Fitting a Minibinder to a Phosphotyrosine Protein Phosphatase I Domain

A surface that mixes charged groups, hydrophobic side chains and exposed backbone poses a problem of placement. A binder must cover the greasy parts while leaving the polar ones with suitable partners. Here the surface belongs to a phosphotyrosine protein phosphatase I domain-containing protein from Pleomorphomonadaceae, and the binder is a helical protein of 93 residues. All structures and binding effects that follow come from computation, not from experiment.

The target sequence is: MQTVDVLFLCETNSATSLMAEALLNQRGDTRIRAFSAGSRPAAAMLPEAAQALEQRAIPTDGLEPKSWTIFALPGGLRPHIVVDLATVTWTEPDCARLAEYATLRWPLRDPALIERKADRRVVTETVLNALQTRISGELMRRIDSVRQAIDSEQPPASKLWA

The starting binder is: SKVLEEVEETVLKMAQLVKVVFKRDLKSPEIGMEVMLQVLQMLAELLEEYKDEITEEEAKEFIELFRKEALKVFKELGVEAEPYMKEFDKKFG

Folding the sequences together gives this model.
Amino acid sequence: MQTVDVLFLCETNSATSLMAEALLNQRGDTRIRAFSAGSRPAAAMLPEAAQALEQRAIPTDGLEPKSWTIFALPGGLRPHIVVDLATVTWTEPDCARLAEYATLRWPLRDPALIERKADRRVVTETVLNALQTRISGELMRRIDSVRQAIDSEQPPASKLWA
Amino acid sequence: SKVLEEVEETVLKMAQLVKVVFKRDLKSPEIGMEVMLQVLQMLAELLEEYKDEITEEEAKEFIELFRKEALKVFKELGVEAEPYMKEFDKKFG
Repeated sequence: MQTVDVLFLCETNSATSLMAEALLNQRGDTRIRAFSAGSRPAAAMLPEAAQALEQRAIPTDGLEPKSWTIFALPGGLRPHIVVDLATVTWTEPDCARLAEYATLRWPLRDPALIERKADRRVVTETVLNALQTRISGELMRRIDSVRQAIDSEQPPASKLWA
Repeated sequence: SKVLEEVEETVLKMAQLVKVVFKRDLKSPEIGMEVMLQVLQMLAELLEEYKDEITEEEAKEFIELFRKEALKVFKELGVEAEPYMKEFDKKFG
């Protein structure tokens, strides 16, 4: 069974990219796998992000920050679609390479980088809503295109292949 | 040494990759086996790439490190490890 693999990238992998991963996987399509990673992963998921997902009955079990380098291992799993969520310039050379080949660029604020707690909650909700809109629209159209290529036995070459 | 640290770090990332993928596909043993076989090949290729920079005993230690970390992952996820560890033992055992 051929899945379409989607990687969401941000800096901390503690809010925006984890919420995106959760939202896409919550759709329940077994032919789609969502992952997320960060260039400088935080120690834990941002509580405001977990709370926003839990208020929507979206499970947060297993959502944890992780390094982008997992998806850059030689011979490893290469996502079909990379979504760059960062608003900052990538400084790690190999992470910059991964982001340079991003299929989609959605610069969205990272609530984890906001100091004021009240502002974090508001931005978390705003980002979550933006993610839902972009996932259901532009990303799903891209996923459908990849799926059609796979079904015609002309799967797209991953630009992340080394 | 820096080489040993790089190889160790890469082995730990390979175990994390197993965790990340198995979390998404806990109910698909065919996909899980496909991923495990791919990661085992990655480990073999890593050790071959560094064969002139590490000793055979160091390579065995890295193989055992992956074994231990993968078992921790399977235990954490509640995944039955035996089918995957049989393939590990066939390749490295």

The binder's first helix runs from target T69, I70 and L73, past K66 and F35, to the acidic E64 and E21. The following loop meets target R33, and the second helix rests against target L73, G75 and G76. Each design makes swaps in the binder and is compared with the parent, the best design so far.

For the K19E, D25E variant, binding to the target probably deteriorates. Binder K19, on the first helix, forms a salt bridge with target E64, and the swap leaves two negative charges side by side. In the loop, binder E25 keeps the salt bridge that D25 makes with target R33, so the charge reversal is the likelier cause. Binder K23 also loses its hydrogen bond to the backbone of target G62.

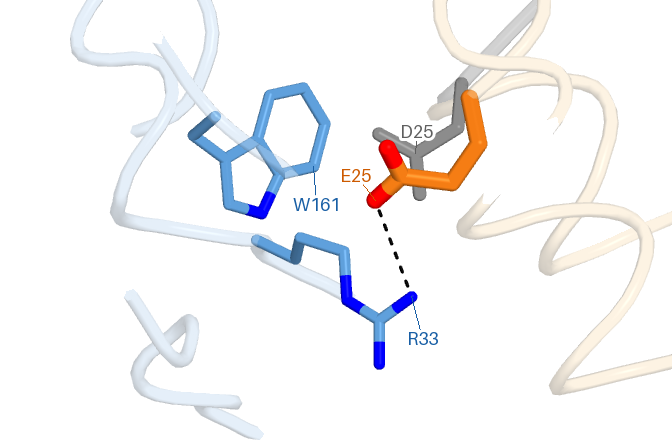
D25E is shown near target R33 and W161, with the old side chain in gray, the new one in orange and target residues in blue. Throughout, dashed lines are the polar contacts of just the one model drawn; only those that persist from model to model count as bonds in the text.

If we introduce V18M and R24K, both on the first helix, we expect tighter binding. Binder K24 preserves the arginine's salt bridge with target E21, its hydrogen bond to the A34 backbone and its packing on F35, but leans on target R33 in place of N25. The slimmer lysine may fit this spot more easily. Neither valine nor methionine at binder position 18 touches the target steadily, though an indirect effect is possible. The pair becomes the new parent.

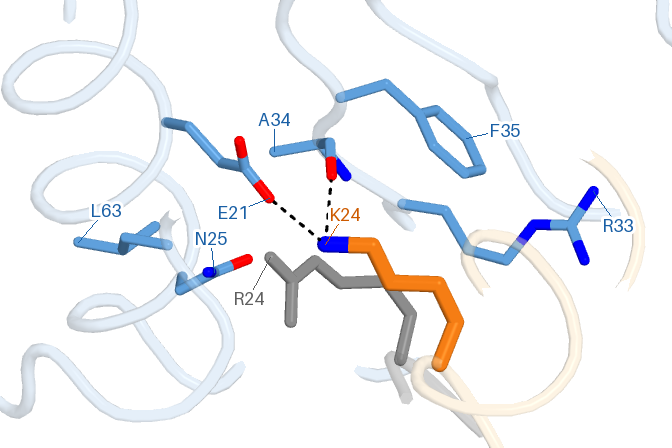
R24K is shown with target E21, N25, R33, A34 and F35.

The V20L, M42I form is predicted to grip the target far less tightly. Binder L20 still meets target K66 but exchanges F35 for F71. On the second helix, binder M42 lies across target L73, G75 and G76, whereas isoleucine reaches only G75, and binder Q38 loses its hydrogen bond to the G75 backbone. A short, branched side chain may be unable to follow this loop, although either swap could contribute.

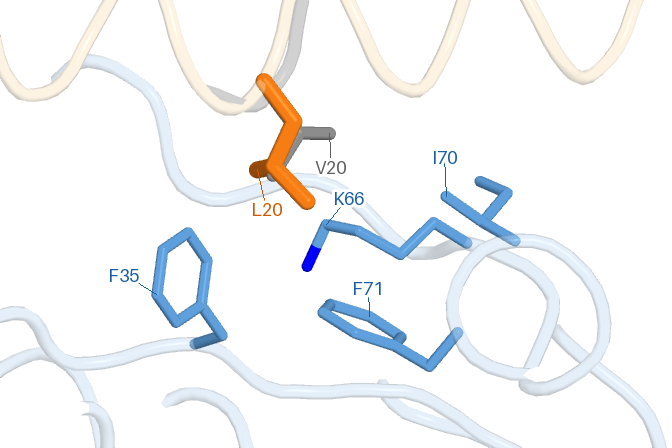
V20L is shown among target F35, K66, I70 and F71.

After Q16E and M42K, the binder is expected to show a large loss in affinity relative to the parent. On the first helix, binder E16 rests on target I70 as the glutamine does. Binder K42, however, keeps only target G75, and the hydrogen bond from binder Q38 again disappears. Lysine is long and flexible like methionine, so length alone seems insufficient. Its charge may be unwelcome beside a leucine, as may that of glutamate beside an isoleucine.

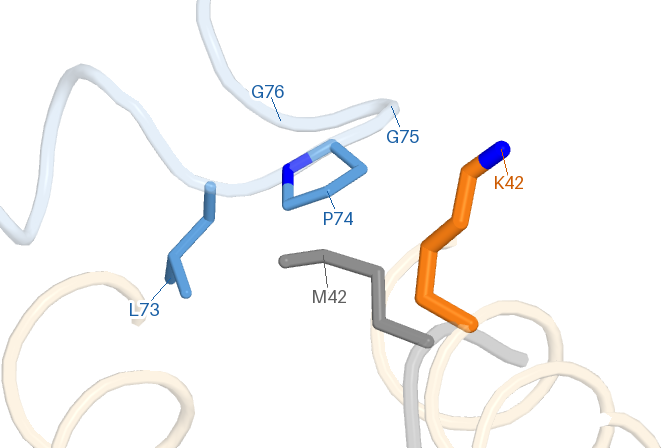
M42K is shown beside target L73, P74, G75 and G76.

The K13Y, V21F mutant is predicted to bind much less avidly than the parent. Binder K13 lays its hydrocarbon stem along target T69, I70 and L73 and hydrogen bonds to T69. Tyrosine keeps the packing but not the bond. Farther along the first helix, binder V21 only grazes target R33, F35 and L77, while phenylalanine presses on these and on F71. The added contact evidently fails to compensate, perhaps for the missing hydrogen bond or for crowding by the rings.

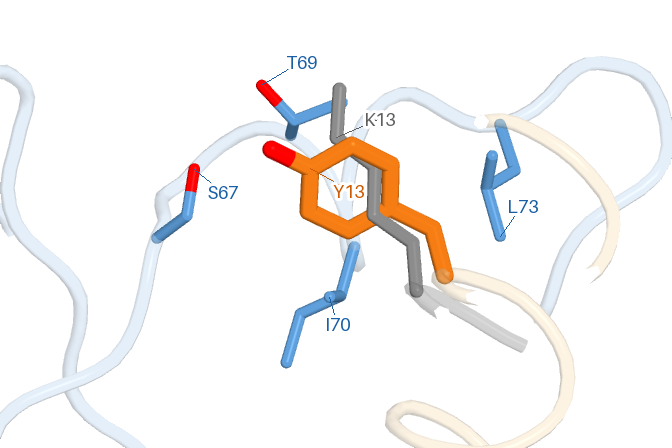
K13Y is shown with target S67, T69, I70 and L73.

For the V20E, V21F variant, binding probably weakens. Binder E20 retains the valine's contacts with target F35 and K66 but brings a negative charge close to target E21 and E64, where repulsion is plausible. Binder F21 again lies against target R33, F35 and L77. The setback is smaller than in the previous design, which suggests that V21F alone does not account for that larger loss.

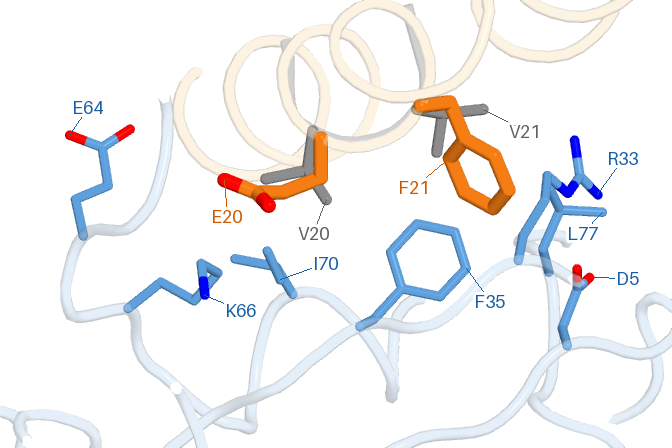
V20E and V21F are shown with target R33, F35, E64, K66 and L77.

With E34M and M42Q on the second helix, we expect much looser binding. Binder E34 only brushes target W161, and methionine finds no lasting partner there. Binder Q42 holds target G75 but gives up L73 and G76, while binder Q38 loses its backbone hydrogen bond and settles against target L160. Glutamine is uncharged and close to methionine in size, so this position appears to need hydrophobic character as well as reach.

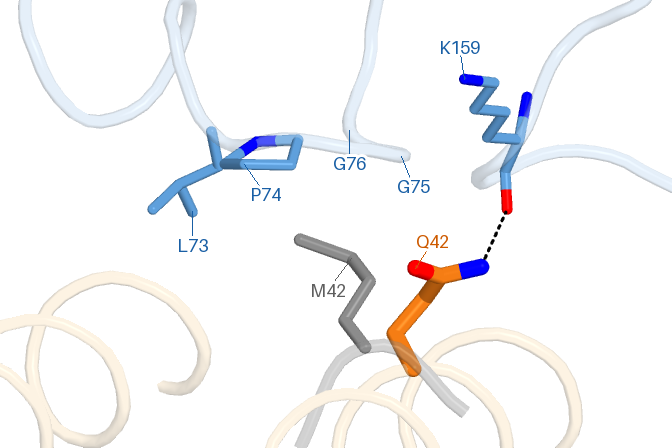
M42Q is shown beside target L73, P74, G75 and G76.

The E34L, V35A form is predicted to grip the target about as tightly as the parent does. Binder L34 now packs against target L160, as does binder Q38. Binder V35 has no steady partner, and the alanine replacing it only skims L160. These contacts near the target's C-terminus may be too peripheral to matter much, and the parent is retained.

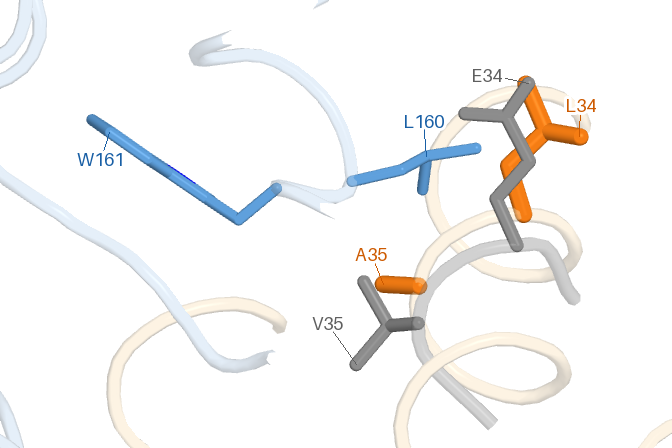
V35A and E34L are shown near target L160 and W161.

After Q16D and V20S, the modelled affinity falls far below the parent's. In the parent, binder Q16 covers target I70, and binder V20 sits against target F35 and K66. The variant has no reliable predicted pose, so its contacts cannot be described. Both replacements are short, polar and less favorable in a helix, which could undermine the packing and the helix together.

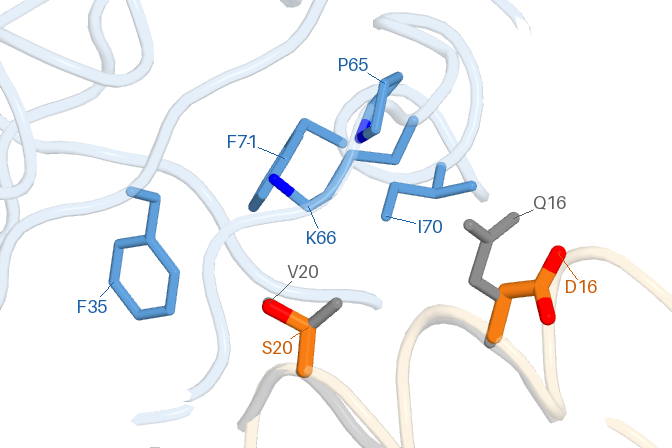
V20S and Q16D, laid onto the earlier design's pose, are shown with target F35, K66, I70 and F71.

The Q16H, D25N mutant should, by prediction, bind more avidly than the parent. Binder H16 keeps target I70 and extends to K66, its flat ring plausibly offering a broader packing surface. Binder D25 no longer holds a steady contact in this parent, whereas asparagine hydrogen bonds to target R33. Either gain could explain the result, which comes despite the loss of a salt bridge between binder K23 and target E64. Both swaps are carried forward, and in this new parent target W161 lies against binder L17, V21, V35, Q38 and M42.

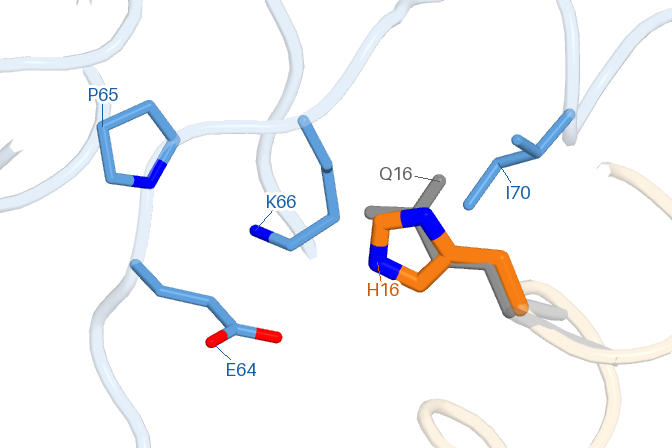
Q16H is shown with target E64, P65, K66 and I70.

For the V21L, Q38G variant, binding is likely to deteriorate. Binder L21 meets target F35 and L160 in place of W161. Binder Q38 hydrogen bonds to the target G75 backbone and packs against L160 and W161, but glycine keeps only a faint touch on L160. Binder L17 also loses target F71 and W161. The cluster around the tryptophan seems to loosen, and glycine may weaken the second helix as well.

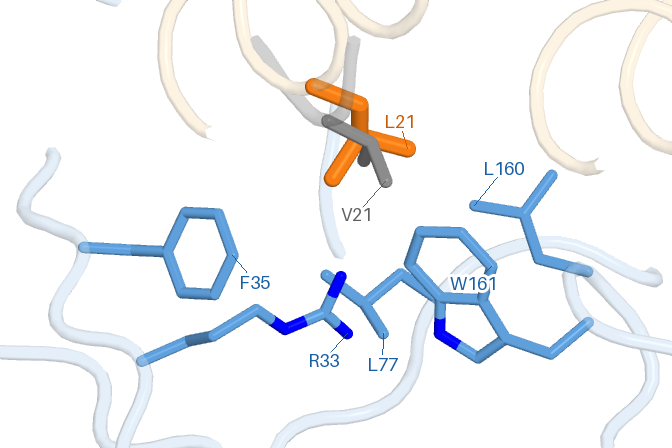
V21L is shown among target R33, F35, L77, L160 and W161.

If we introduce E34Q and V35I, we expect essentially steady binding. Binder Q34 brushes target L160 and A162, hardly more than the glutamate's light touch on A162. Binder I35 packs against target W161 just as valine does. These conservative swaps leave the chemistry much as it was, and the parent stays.

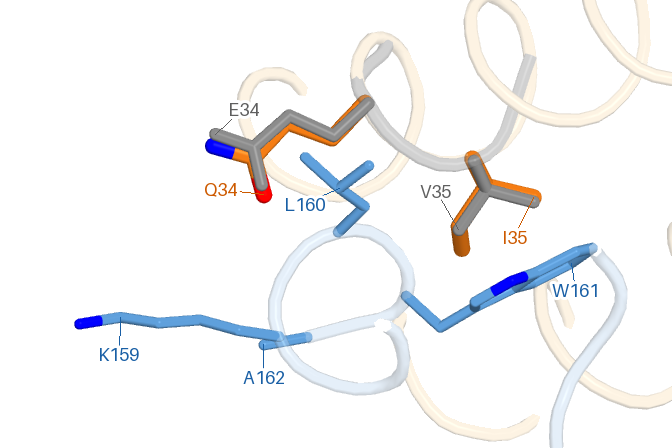
V35I and E34Q are shown near target K159, L160, W161 and A162.

The K24Y, M42I form is predicted to hold the target far less tightly. No dependable pose emerges, so we can reason only from the parent. Tyrosine lacks the positive charge with which binder K24 pairs with target E21. Isoleucine, which covers less of the target loop in an earlier design, replaces a methionine that now spans target L73, G75, G76 and W161. Separate anchors are probably disturbed at once.

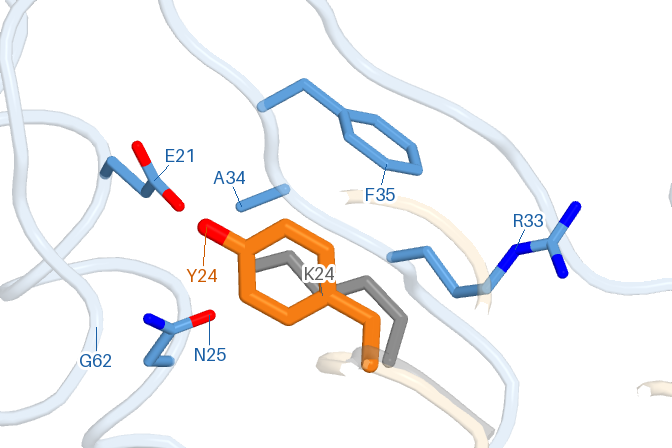
K24Y, laid onto the earlier design's pose, is shown with target E21, N25, R33, A34 and F35.

After K13R and L17T, the binder is expected to suffer a large loss in affinity. Here too the pose is uncertain. In the parent, binder L17 on the first helix nestles among target F71, L73 and W161, a hydrophobic setting that the smaller, polar threonine would fill poorly. Arginine keeps the charge of binder K13, but it may not reproduce the hydrogen bond to target T69.

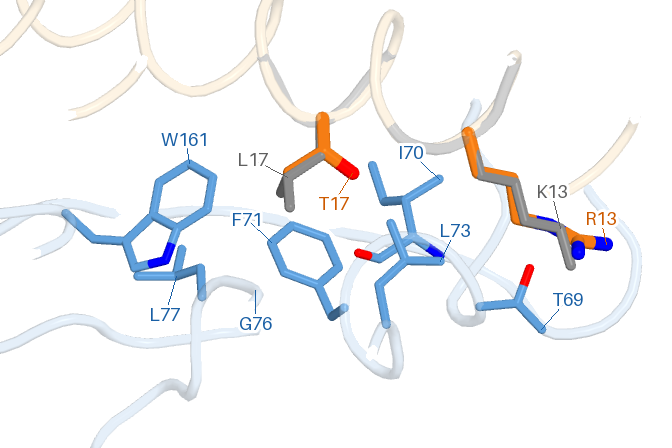
L17T and K13R, laid onto the earlier design's pose, are shown with target T69, I70, F71, L73 and W161.

The E34D, Q38V mutant is predicted to bind less avidly than the parent. Binder D34 gives up only a marginal contact with target A162. Binder V38 keeps target L160 and W161, but its side chain cannot hydrogen bond to the G75 backbone. Together with the glycine variant, this suggests that the glutamine's amide matters beyond its packing.

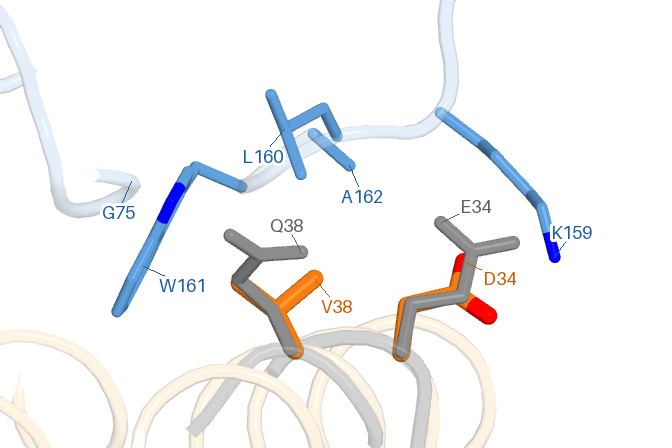
Q38V and E34D are shown with target G75, L160, W161 and A162.

For the L17R, K24L variant, binding probably deteriorates sharply. No trustworthy pose is found, but the parent suggests a double mismatch. Arginine brings a charge to the spot where binder L17 meets target F71, L73 and W161. Leucine removes the charged group with which binder K24 engages target E21 and the A34 backbone.

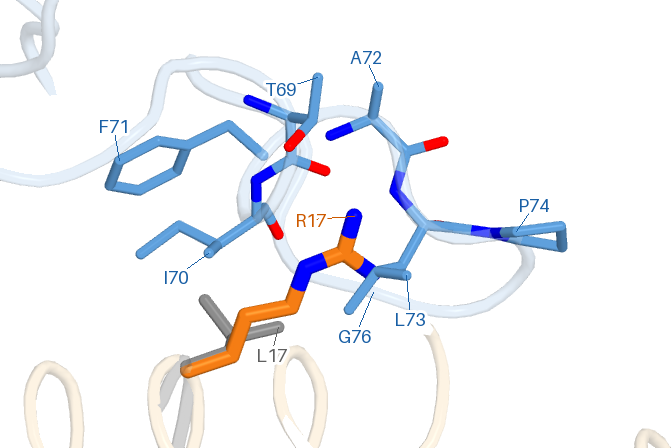
L17R, laid onto the earlier design's pose, is shown with target T69, I70, F71 and L73.

The best design overall carries Q16H, V18M, R24K and D25N. Its interface is modelled with confidence, and its predicted binding is far better than that of the starting binder.

Its sequence is: SKVLEEVEETVLKMAHLMKVVFKKNLKSPEIGMEVMLQVLQMLAELLEEYKDEITEEEAKEFIELFRKEALKVFKELGVEAEPYMKEFDKKFG

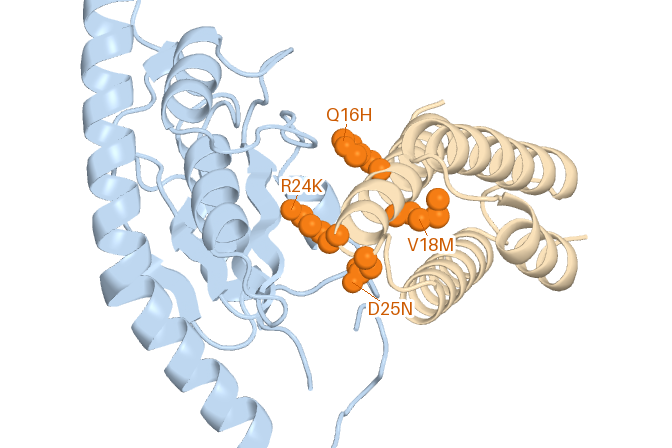
The final complex is shown with the target in pale blue, the binder in pale orange and the side chains that differ from the start as orange spheres.

Because the swaps come in pairs, the preferences at single positions remain inferences. The predictions favor a hydrophobic center, with binder L17 against target F71, L73 and W161, the long, unbranched M42 across the target's L73 to G76 loop, and compact valines at binder positions 20 and 21. Around it they favor well-placed polar groups: binder K13 for target T69, H16 over K66 and I70, K19 for E64, K24 for E21 and the A34 backbone, N25 for R33, and Q38 for the G75 backbone. Binder positions 34 and 35 appear more tolerant. The predictions disfavor acids near target E21 and E64, uncharged replacements for binder K24, polar or charged side chains at binder positions 17 and 42, and extra bulk at 20 and 21.